Interviewer: A tryptophan sits in a loop of our target, the Clp protease adapter ClpS from Micrococcaceae, facing a nanobody binder. Both chains are numbered sequentially, without antibody numbering.

Target: MSVLTSHDPTAPRAAGPAPGEAVPGGATDTAVLERPREDLALDRPWNVVVWNDPVNLMSYVAYVFRTHFGYSESRAHRLMLEVHERGRSVVATGTREKAELHVGAMHGYGLWATLEQAED

Starting binder: EVQLVESGGGQVETGGSLRLSCQASGSFASVYGLAWFRQRPGKEREFVATINTYTDRTTYGSSVKGRFTISRDNAKSTVYLQMNSLKPEDTAVYYCYAILLTSNSWGQGTQVTVSS

Co-folded model of the target and the binder:
Amino acid sequence: MSVLTSHDPTAPRAAGPAPGEAVPGGATDTAVLERPREDLALDRPWNVVVWNDPVNLMSYVAYVFRTHFGYSESRAHRLMLEVHERGRSVVATGTREKAELHVGAMHGYGLWATLEQAED
Amino acid sequence: EVQLVESGGGQVETGGSLRLSCQASGSFASVYGLAWFRQRPGKEREFVATINTYTDRTTYGSSVKGRFTISRDNAKSTVYLQMNSLKPEDTAVYYCYAILLTSNSWGQGTQVTVSS
């Protein structure tokens, strides 16, 4: 059964803006930040990484991947098995902004998640 | 930025025990967890154990579960890997890994050699 209150404010997350990151795009300052966020637009994508956490049932983890990301049952199951067997899995990739939103959502579901920039 | 220094590696006989340590320094408050990975000869780096530093929950790779124990000492900013019932297959370079929101921080590794 899914957890009723998967939004846990105590879940680890960045408490403030990451160093070197511009204020989120909702900023009203039309003064474009001195540097646009080129690392999000031009460089390697960001990975959403979910880490194995024994409090979460495997079926719950797969359910979150299906419902949040819209993955097929088989893809969600494979990603869940990677989390369980390899300790972690890259479950999504995208721009830094999208990856941050996904990590926040994973924390809200009670999953242990981080982001990292893709290698290469 | 978090710096990691592993210690405690060495040679041990089959069936023996060894305790690895990983000292973390720097921006420790941003560390969500600590992990041990290992790289056996000719193999890819593989997961060994994690501890979530907020909840103290732990997970283990199937090949080490029941034999290895990860723990930590908050006062010393140190994570440990107690390795019991060691087998030749456990011979590897063991790496400490800091789980941060936005970066990958690896230690330099410490060699563990289990002799027959």
């Amino acid at each position: 059964m899914s957890v009723l209150t998967s939004h846990d404010p105590t879940a680890p997350r960045a408490a403030g803006p990451a160093p070197g990151e511009a204020v989120p795009g909702g900023a009203t300052d039309t003064a474009v930040l001195e540097r646009p966020r080129e690392d999000l637009a031009l460089d390697r994508p960001w990975n959403v990484v979910v880490w194995n956490d024994p409090v979460n049932l495997m079926s719950y983890v797969a359910y979150v991947f299906r419902t949040h990301f819209g993955y097929s049952e088989s893809r969600a199951h494979r990603l869940m098995l990677e989390v369980h067997e390899r300790g972690r899995s890259v479950v999504a990739t995208g721009t830094r902004e999208k990856a941050e939103l996904h990590v926040g959502a994973m924390h809200g579901y009670g999953l242990w998640a981080t982001l990292e920039q893709a290698e290469d | 930025e978090v710096q990691l220094v592993e210690s405690g590696g060495g040679q041990v006989e089959t069936g023996g025990s060894l305790r690895l340590s990983c000292q973390a320094s720097g921006s420790f408050a941003s560390v969500y967890g600590l992990a041990w990975f290992r790289q056996r000869p000719g193999k890819e780096r593989e997961f060994v154990a994690t501890i979530n530093t907020y909840t103290d929950r732990t997970t283990y790779g199937s090949s080490v579960k029941g034999r290895f124990t990860i723990s930590r000492d908050n006062a010393k900013s140190t994570v440990y890997l107690q390795m019991n019932s060691l087998k030749p297959e456990d011979t590897a370079v063991y790496y400490c890994y800091a789980i941060l929101l936005t970066s990958n921080s690896w230690g330099q590794g410490t060699q563990v050699t289990v002799s027959s």

What surrounds that tryptophan?

Designer: It is W112. The site also takes in the target's W51, its loop from N52 to V55, and a strand from A113 to E116. Every structure and binding effect we discuss is a computed prediction, not a measurement. Each design is compared with the reference, the best so far.

Interviewer: Does Y32K/Y54F/T58P leave the binder's affinity intact?

Designer: No, predicted affinity drops sharply. In CDR1, Y32 rests on target T114, while in CDR2, Y54 has no steady partner and T58 grazes target P54. The variant finds no reliable pose, and no one mutation can be blamed.

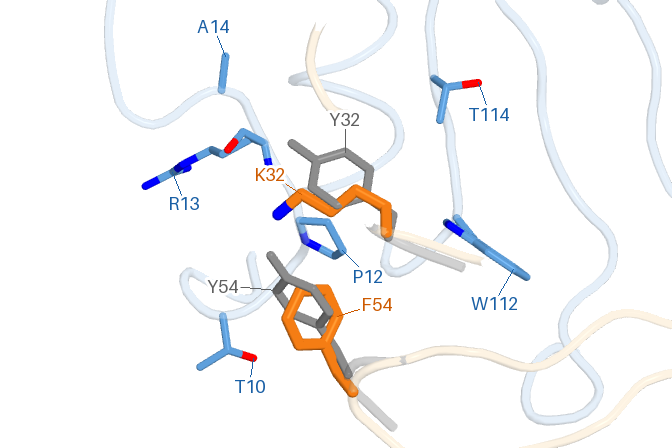
Y32K/Y54F overlaid on the earlier pose near target W112 and T114, with old side chains gray, new ones orange and target residues blue. In every panel, a dashed line is a polar contact in that particular model; the discussion ignores those that don't recur across predictions.

Interviewer: Does N52R, in CDR2, bind more tightly than the reference?

Designer: No, predicted binding is far weaker. The asparagine lies against target W112, and with the longer, charged arginine in these surroundings, no convincing complex forms.

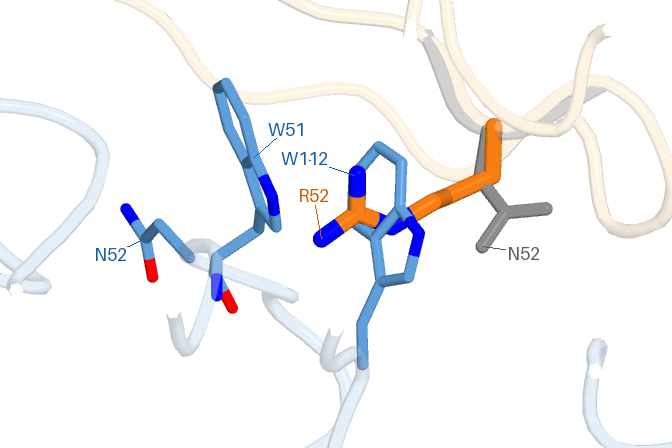
N52R overlaid on the earlier pose, with target W51, N52 and W112.

Interviewer: With I99M in CDR3, is the complex more or less stable?

Designer: Much less stable, as modelled, with no settled pose. I99 touches both target tryptophans, W51 and W112. Methionine is also hydrophobic, so shape probably matters here.

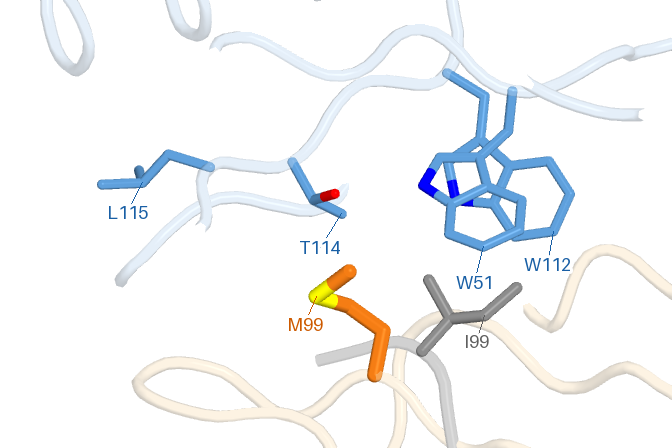
I99M overlaid on the earlier pose, with target W51 and W112.

Interviewer: Is N52L a weaker or stronger partner?

Designer: Far weaker, the prediction says. Leucine might seem a natural neighbor for target W112, yet the placement becomes uncertain. Being hydrophobic is evidently not enough.

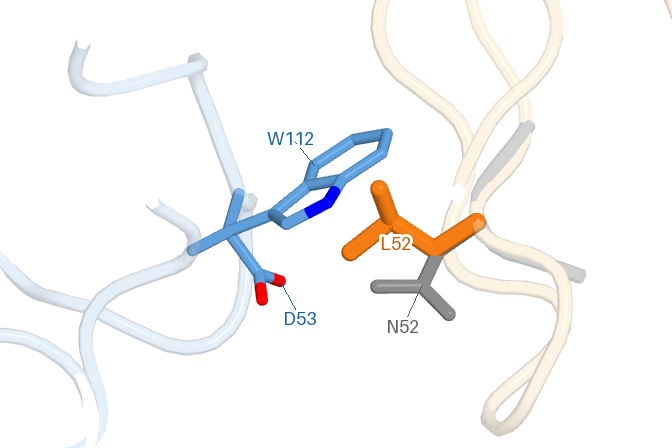
N52L overlaid on the earlier pose, with target D53 and W112.

Interviewer: Does affinity survive S103T in CDR3?

Designer: No, computed affinity drops. Serine and threonine both just brush target L115, so the contacts don't explain it.

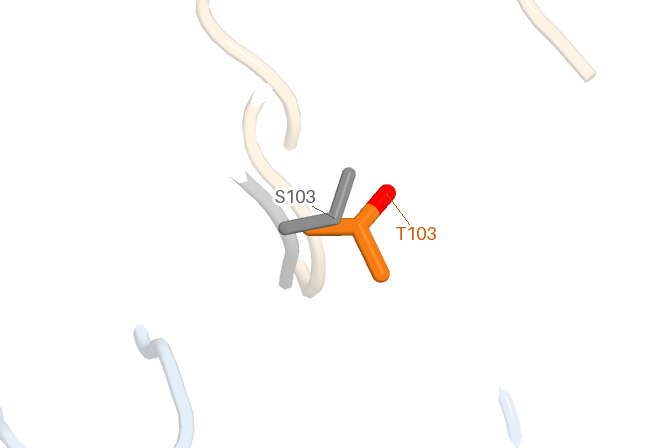
S103T, with no target residue near enough to draw.

Interviewer: Does N52Y/I99V/L101I bind more tightly?

Designer: No, it is predicted to bind far more weakly and has no dependable pose. It alters two residues touching the target's tryptophans, plus CDR3's L101, whose backbone hydrogen-bonds to that of target L115. Their effects can't be separated.

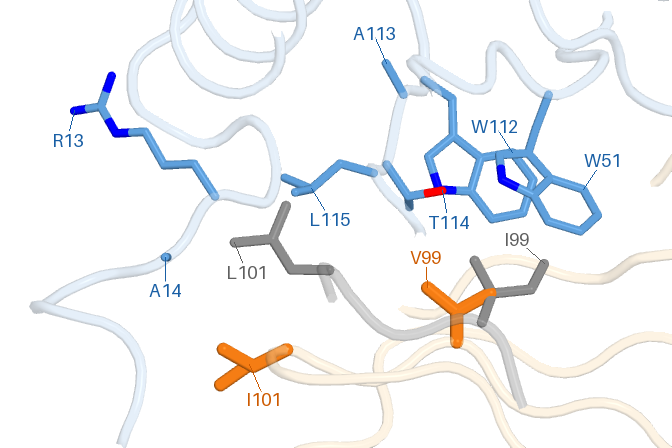
I99V/L101I overlaid on the earlier pose, with target W51, W112 and L115.

Interviewer: What does Y32L/I51M/L100D do to the complex's stability?

Designer: Modelled stability falls steeply, and the pose is unresolved. Y32's ring, which leaned on target T114, is gone. The binder's I51 and L100 only skimmed target W112 and T114, respectively, but any of the three could contribute.

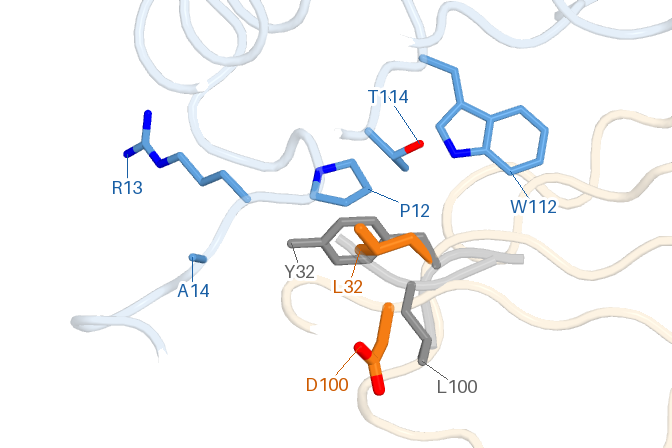
Y32L/L100D overlaid on the earlier pose, with target W112 and T114.

Interviewer: Is R57K, in CDR2, weaker or stronger?

Designer: Much weaker, by prediction, with no clear placement. R57 forms a salt bridge with target D53 and lies along P54 and V55. Lysine keeps the charge, so arginine's reach and flat, hydrogen-bonding tip probably count too.

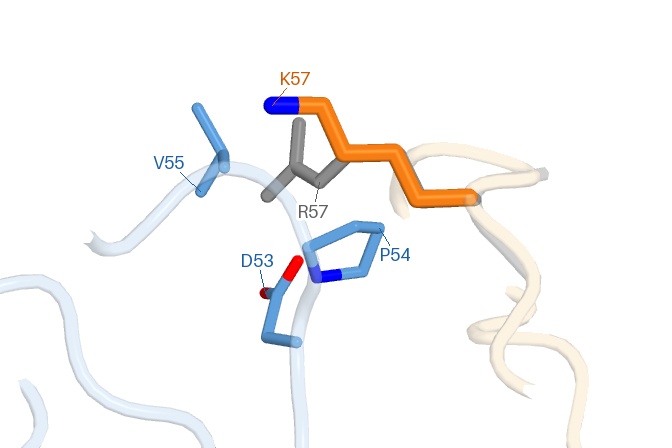
R57K overlaid on the earlier pose, with target D53, P54 and V55.

Interviewer: Does T102R, in CDR3, leave affinity intact?

Designer: Predicted affinity actually increases. Arginine keeps threonine's contact with target L115 and adds a salt bridge to E100, which seems to outweigh the like charge of target R96 nearby. The binder's Y32 also gains a hydrogen bond to target H107. This becomes the reference.

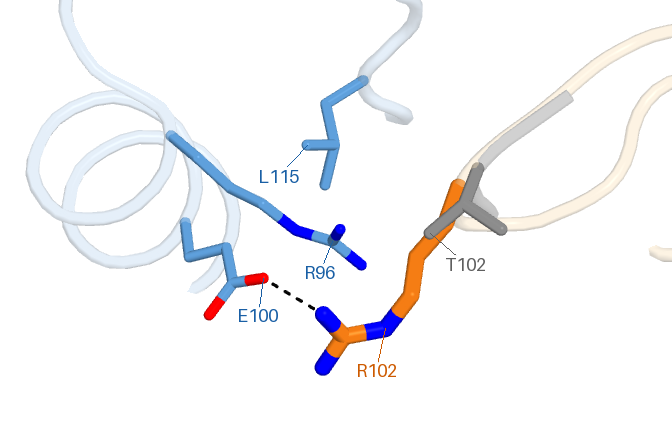
T102R with target R96, E100 and L115.

Interviewer: On that reference, does N52R bind more tightly?

Designer: No, computed binding is again far weaker. Replacing the asparagine beside target W112 leaves the pose uncertain, even with R102 present.

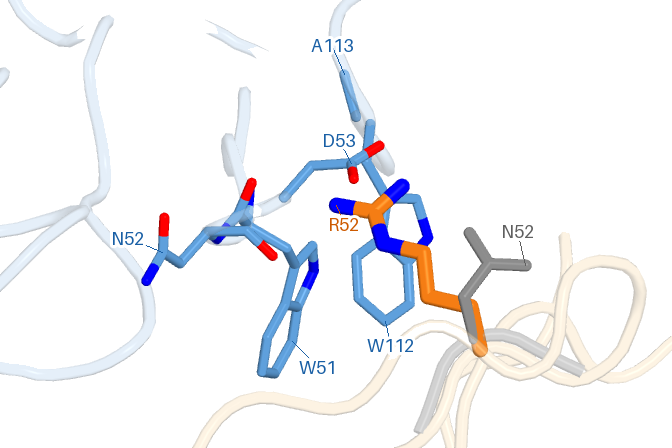
N52R overlaid on the earlier pose, with target D53 and W112.

Interviewer: Would Y32L alone make the complex more or less stable?

Designer: Far less stable in the prediction, with no trustworthy pose. Y32 now hydrogen-bonds to target H107 and sits against W112 and T114. Leucine has neither the hydroxyl nor the ring, which plausibly costs it in this setting.

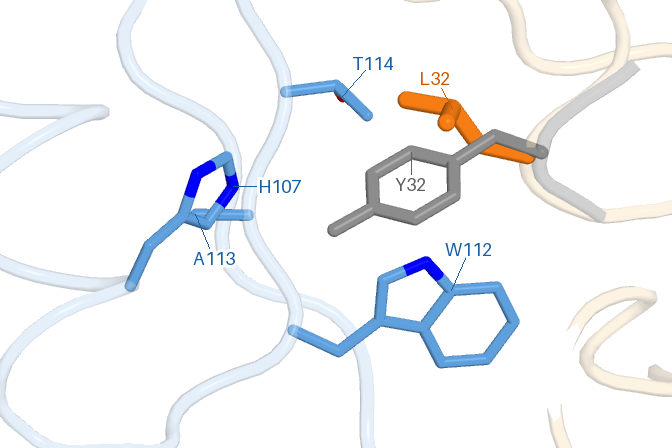
Y32L overlaid on the earlier pose, with target H107, W112 and T114.

Interviewer: And is F28I/Y32L/N52R a weaker or stronger partner?

Designer: Stronger, the prediction says, and it becomes the reference. R52 stays against target W112 and adds a salt bridge to D53. L32 only grazes target W112 and T114, and CDR1's position 28 has no steady contact before or after. The binder also gives up T50's contact with W112 and a backbone hydrogen bond from S103 to L115.

Y32L and N52R each fare badly alone, so the gain belongs to the combination. Perhaps the smaller leucine leaves room for arginine around W112, though F28I's share is unknown.

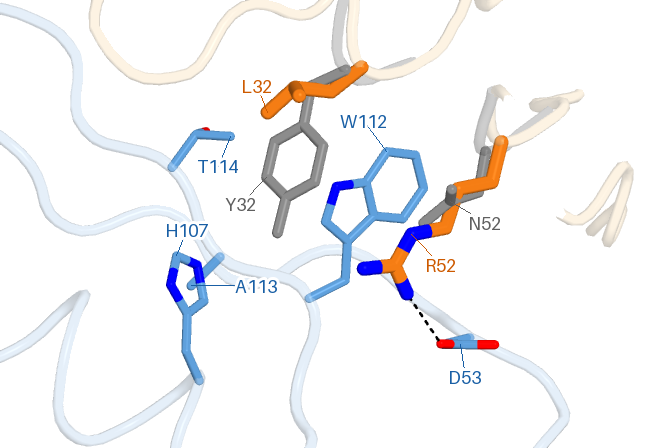
Y32L/N52R with target D53, H107, W112 and T114.

Interviewer: Does L101I preserve affinity?

Designer: No, predicted affinity falls a long way, although the backbone hydrogen bond to target L115 remains. The contacts give no explanation, but branching next to the backbone may fit poorly here.

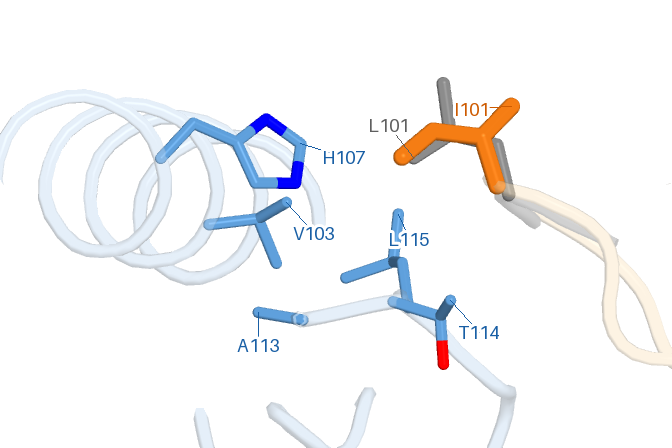
L101I with target V103, H107 and L115.

Interviewer: Does T50M/R52L/L100Q bind more tightly than the reference?

Designer: No, modelled binding is much weaker and the pose indeterminate. Leucine cannot keep R52's salt bridge to target D53. But CDR2's T50, against target W51, and L100, near T114, change too, so the cause stays open.

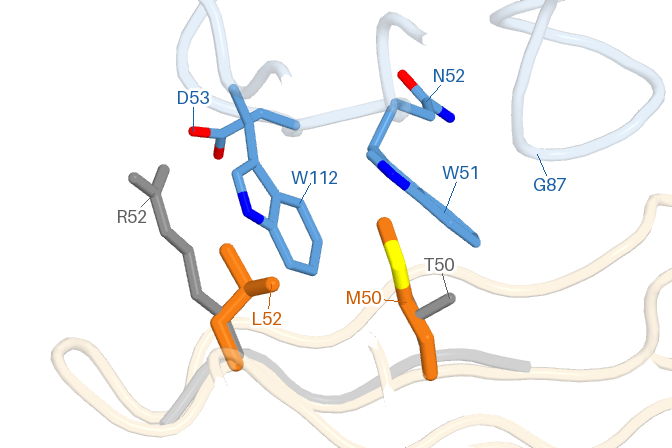
T50M/R52L overlaid on the earlier pose, with target W51, D53 and W112.

Interviewer: With L100G, is the complex more or less stable?

Designer: Much less stable, as computed. The position hardly touches target T114 either way, yet the pose shifts. Glycine may loosen CDR3 between two contact residues, I99 and L101.

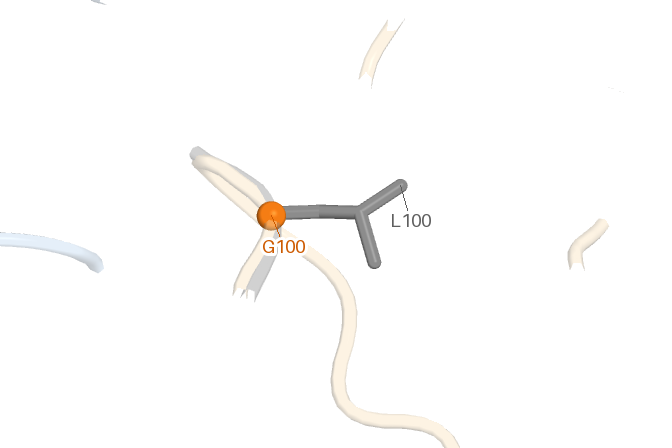
L100G with the old binder overlaid on the new pose and no target residue near enough to draw.

Interviewer: Is T59R, in CDR2, weaker or stronger?

Designer: Predicted to be far weaker. The compact threonine nestles against the target's N52 and P54, whereas the variant has no firm pose. Arginine may be too bulky, or add too much charge near the binder's R52 and R57.

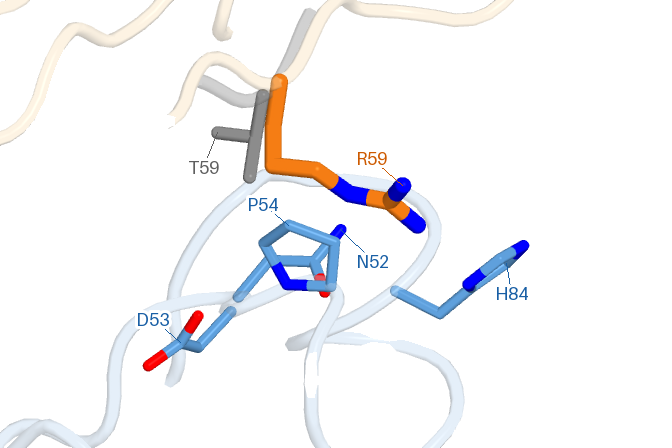
T59R with target N52, D53 and P54.

Interviewer: Does Y54S leave affinity intact?

Designer: It actually raises predicted affinity and becomes the reference. Neither tyrosine nor serine makes steady contact with the target, so any benefit is presumably indirect, perhaps through the shape of CDR2.

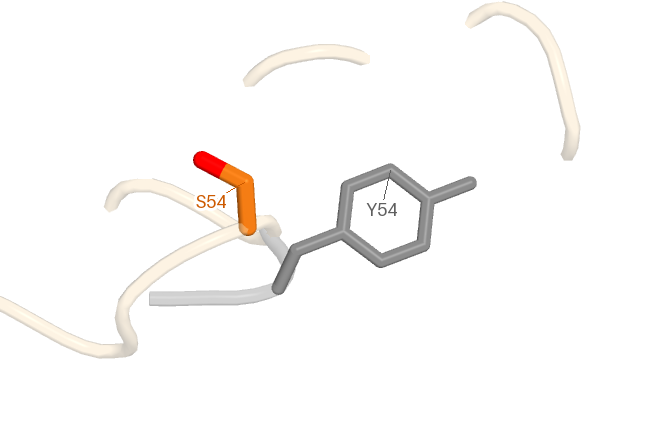
Y54S, with no target residue near enough to draw.

Interviewer: Does T50W bind more tightly?

Designer: No, computed binding is far weaker. The tryptophan reaches the target's N52, D53 and W112 but gives up threonine's contact with W51, and the binder's R102 loses its packing against E100. The big ring probably disturbs the wider fit.

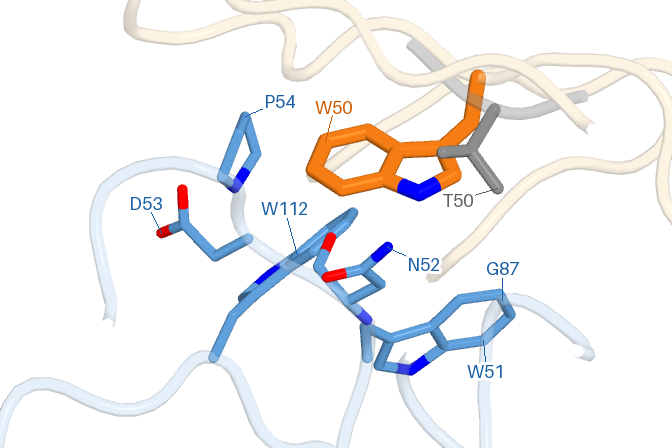
T50W with target W51, N52, D53 and W112.

Interviewer: With L101P, is the complex more or less stable?

Designer: Far less stable in the prediction, with no reliable placement. Proline lacks an amide hydrogen and constrains the chain, so it probably disrupts the backbone pairing with target L115.

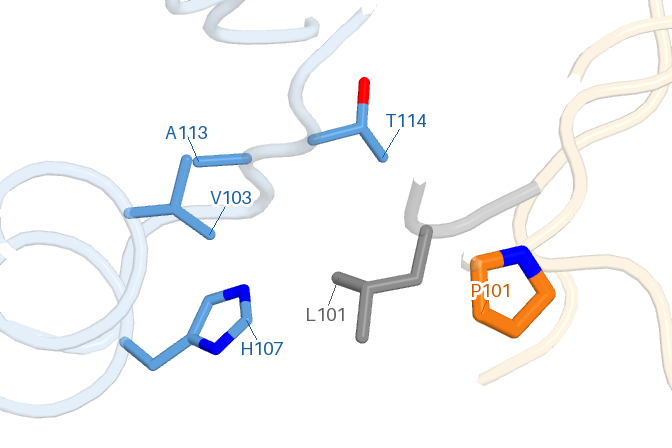
L101P overlaid on the earlier pose, with target V103, H107 and T114.

Interviewer: Which design comes out best overall?

Designer: The one carrying F28I/Y32L/N52R/Y54S/T102R. Its modelled interface is confident, and it is predicted to bind far better than the starting binder.

Final binder: EVQLVESGGGQVETGGSLRLSCQASGSIASVLGLAWFRQRPGKEREFVATIRTSTDRTTYGSSVKGRFTISRDNAKSTVYLQMNSLKPEDTAVYYCYAILLRSNSWGQGTQVTVSS

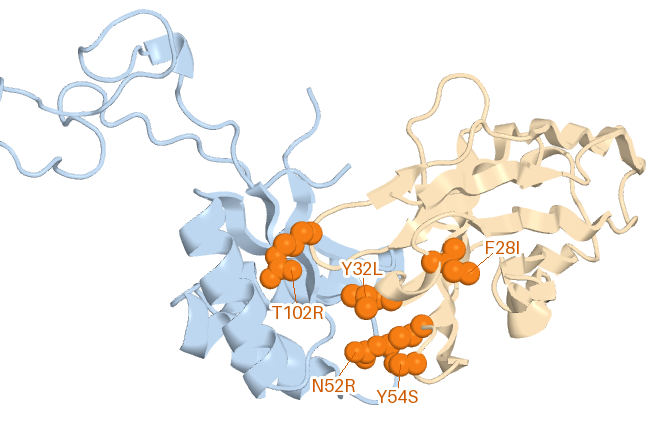
The whole final complex, with the target pale blue, the binder pale orange and side chains that differ from the start as orange spheres.

Interviewer: So what does this target want from a binder?

Designer: The predictions favor isoleucine at 99 against the target's two tryptophans, and compact threonines at 50 and 59. They favor arginines at 52 and 57 for target D53, and at 102 for E100, though R52 pays off only alongside I28 and L32. Leucine suits 101, where the backbone pairs with target L115, and serine is preferred at 54 and 103.

The unvaried contacts are worth keeping too: binder F37 and Y97 on target W51 and R88, binder F47 on R86 and G87, and hydrogen bonds from Y97 and N104 to target E116.

The predictions argue against bulk at 50 or 59, glycine at 100, proline at 101, and even the mild-looking swaps R57K, I99M and L101I. Around target W112, they favor judging mutations together.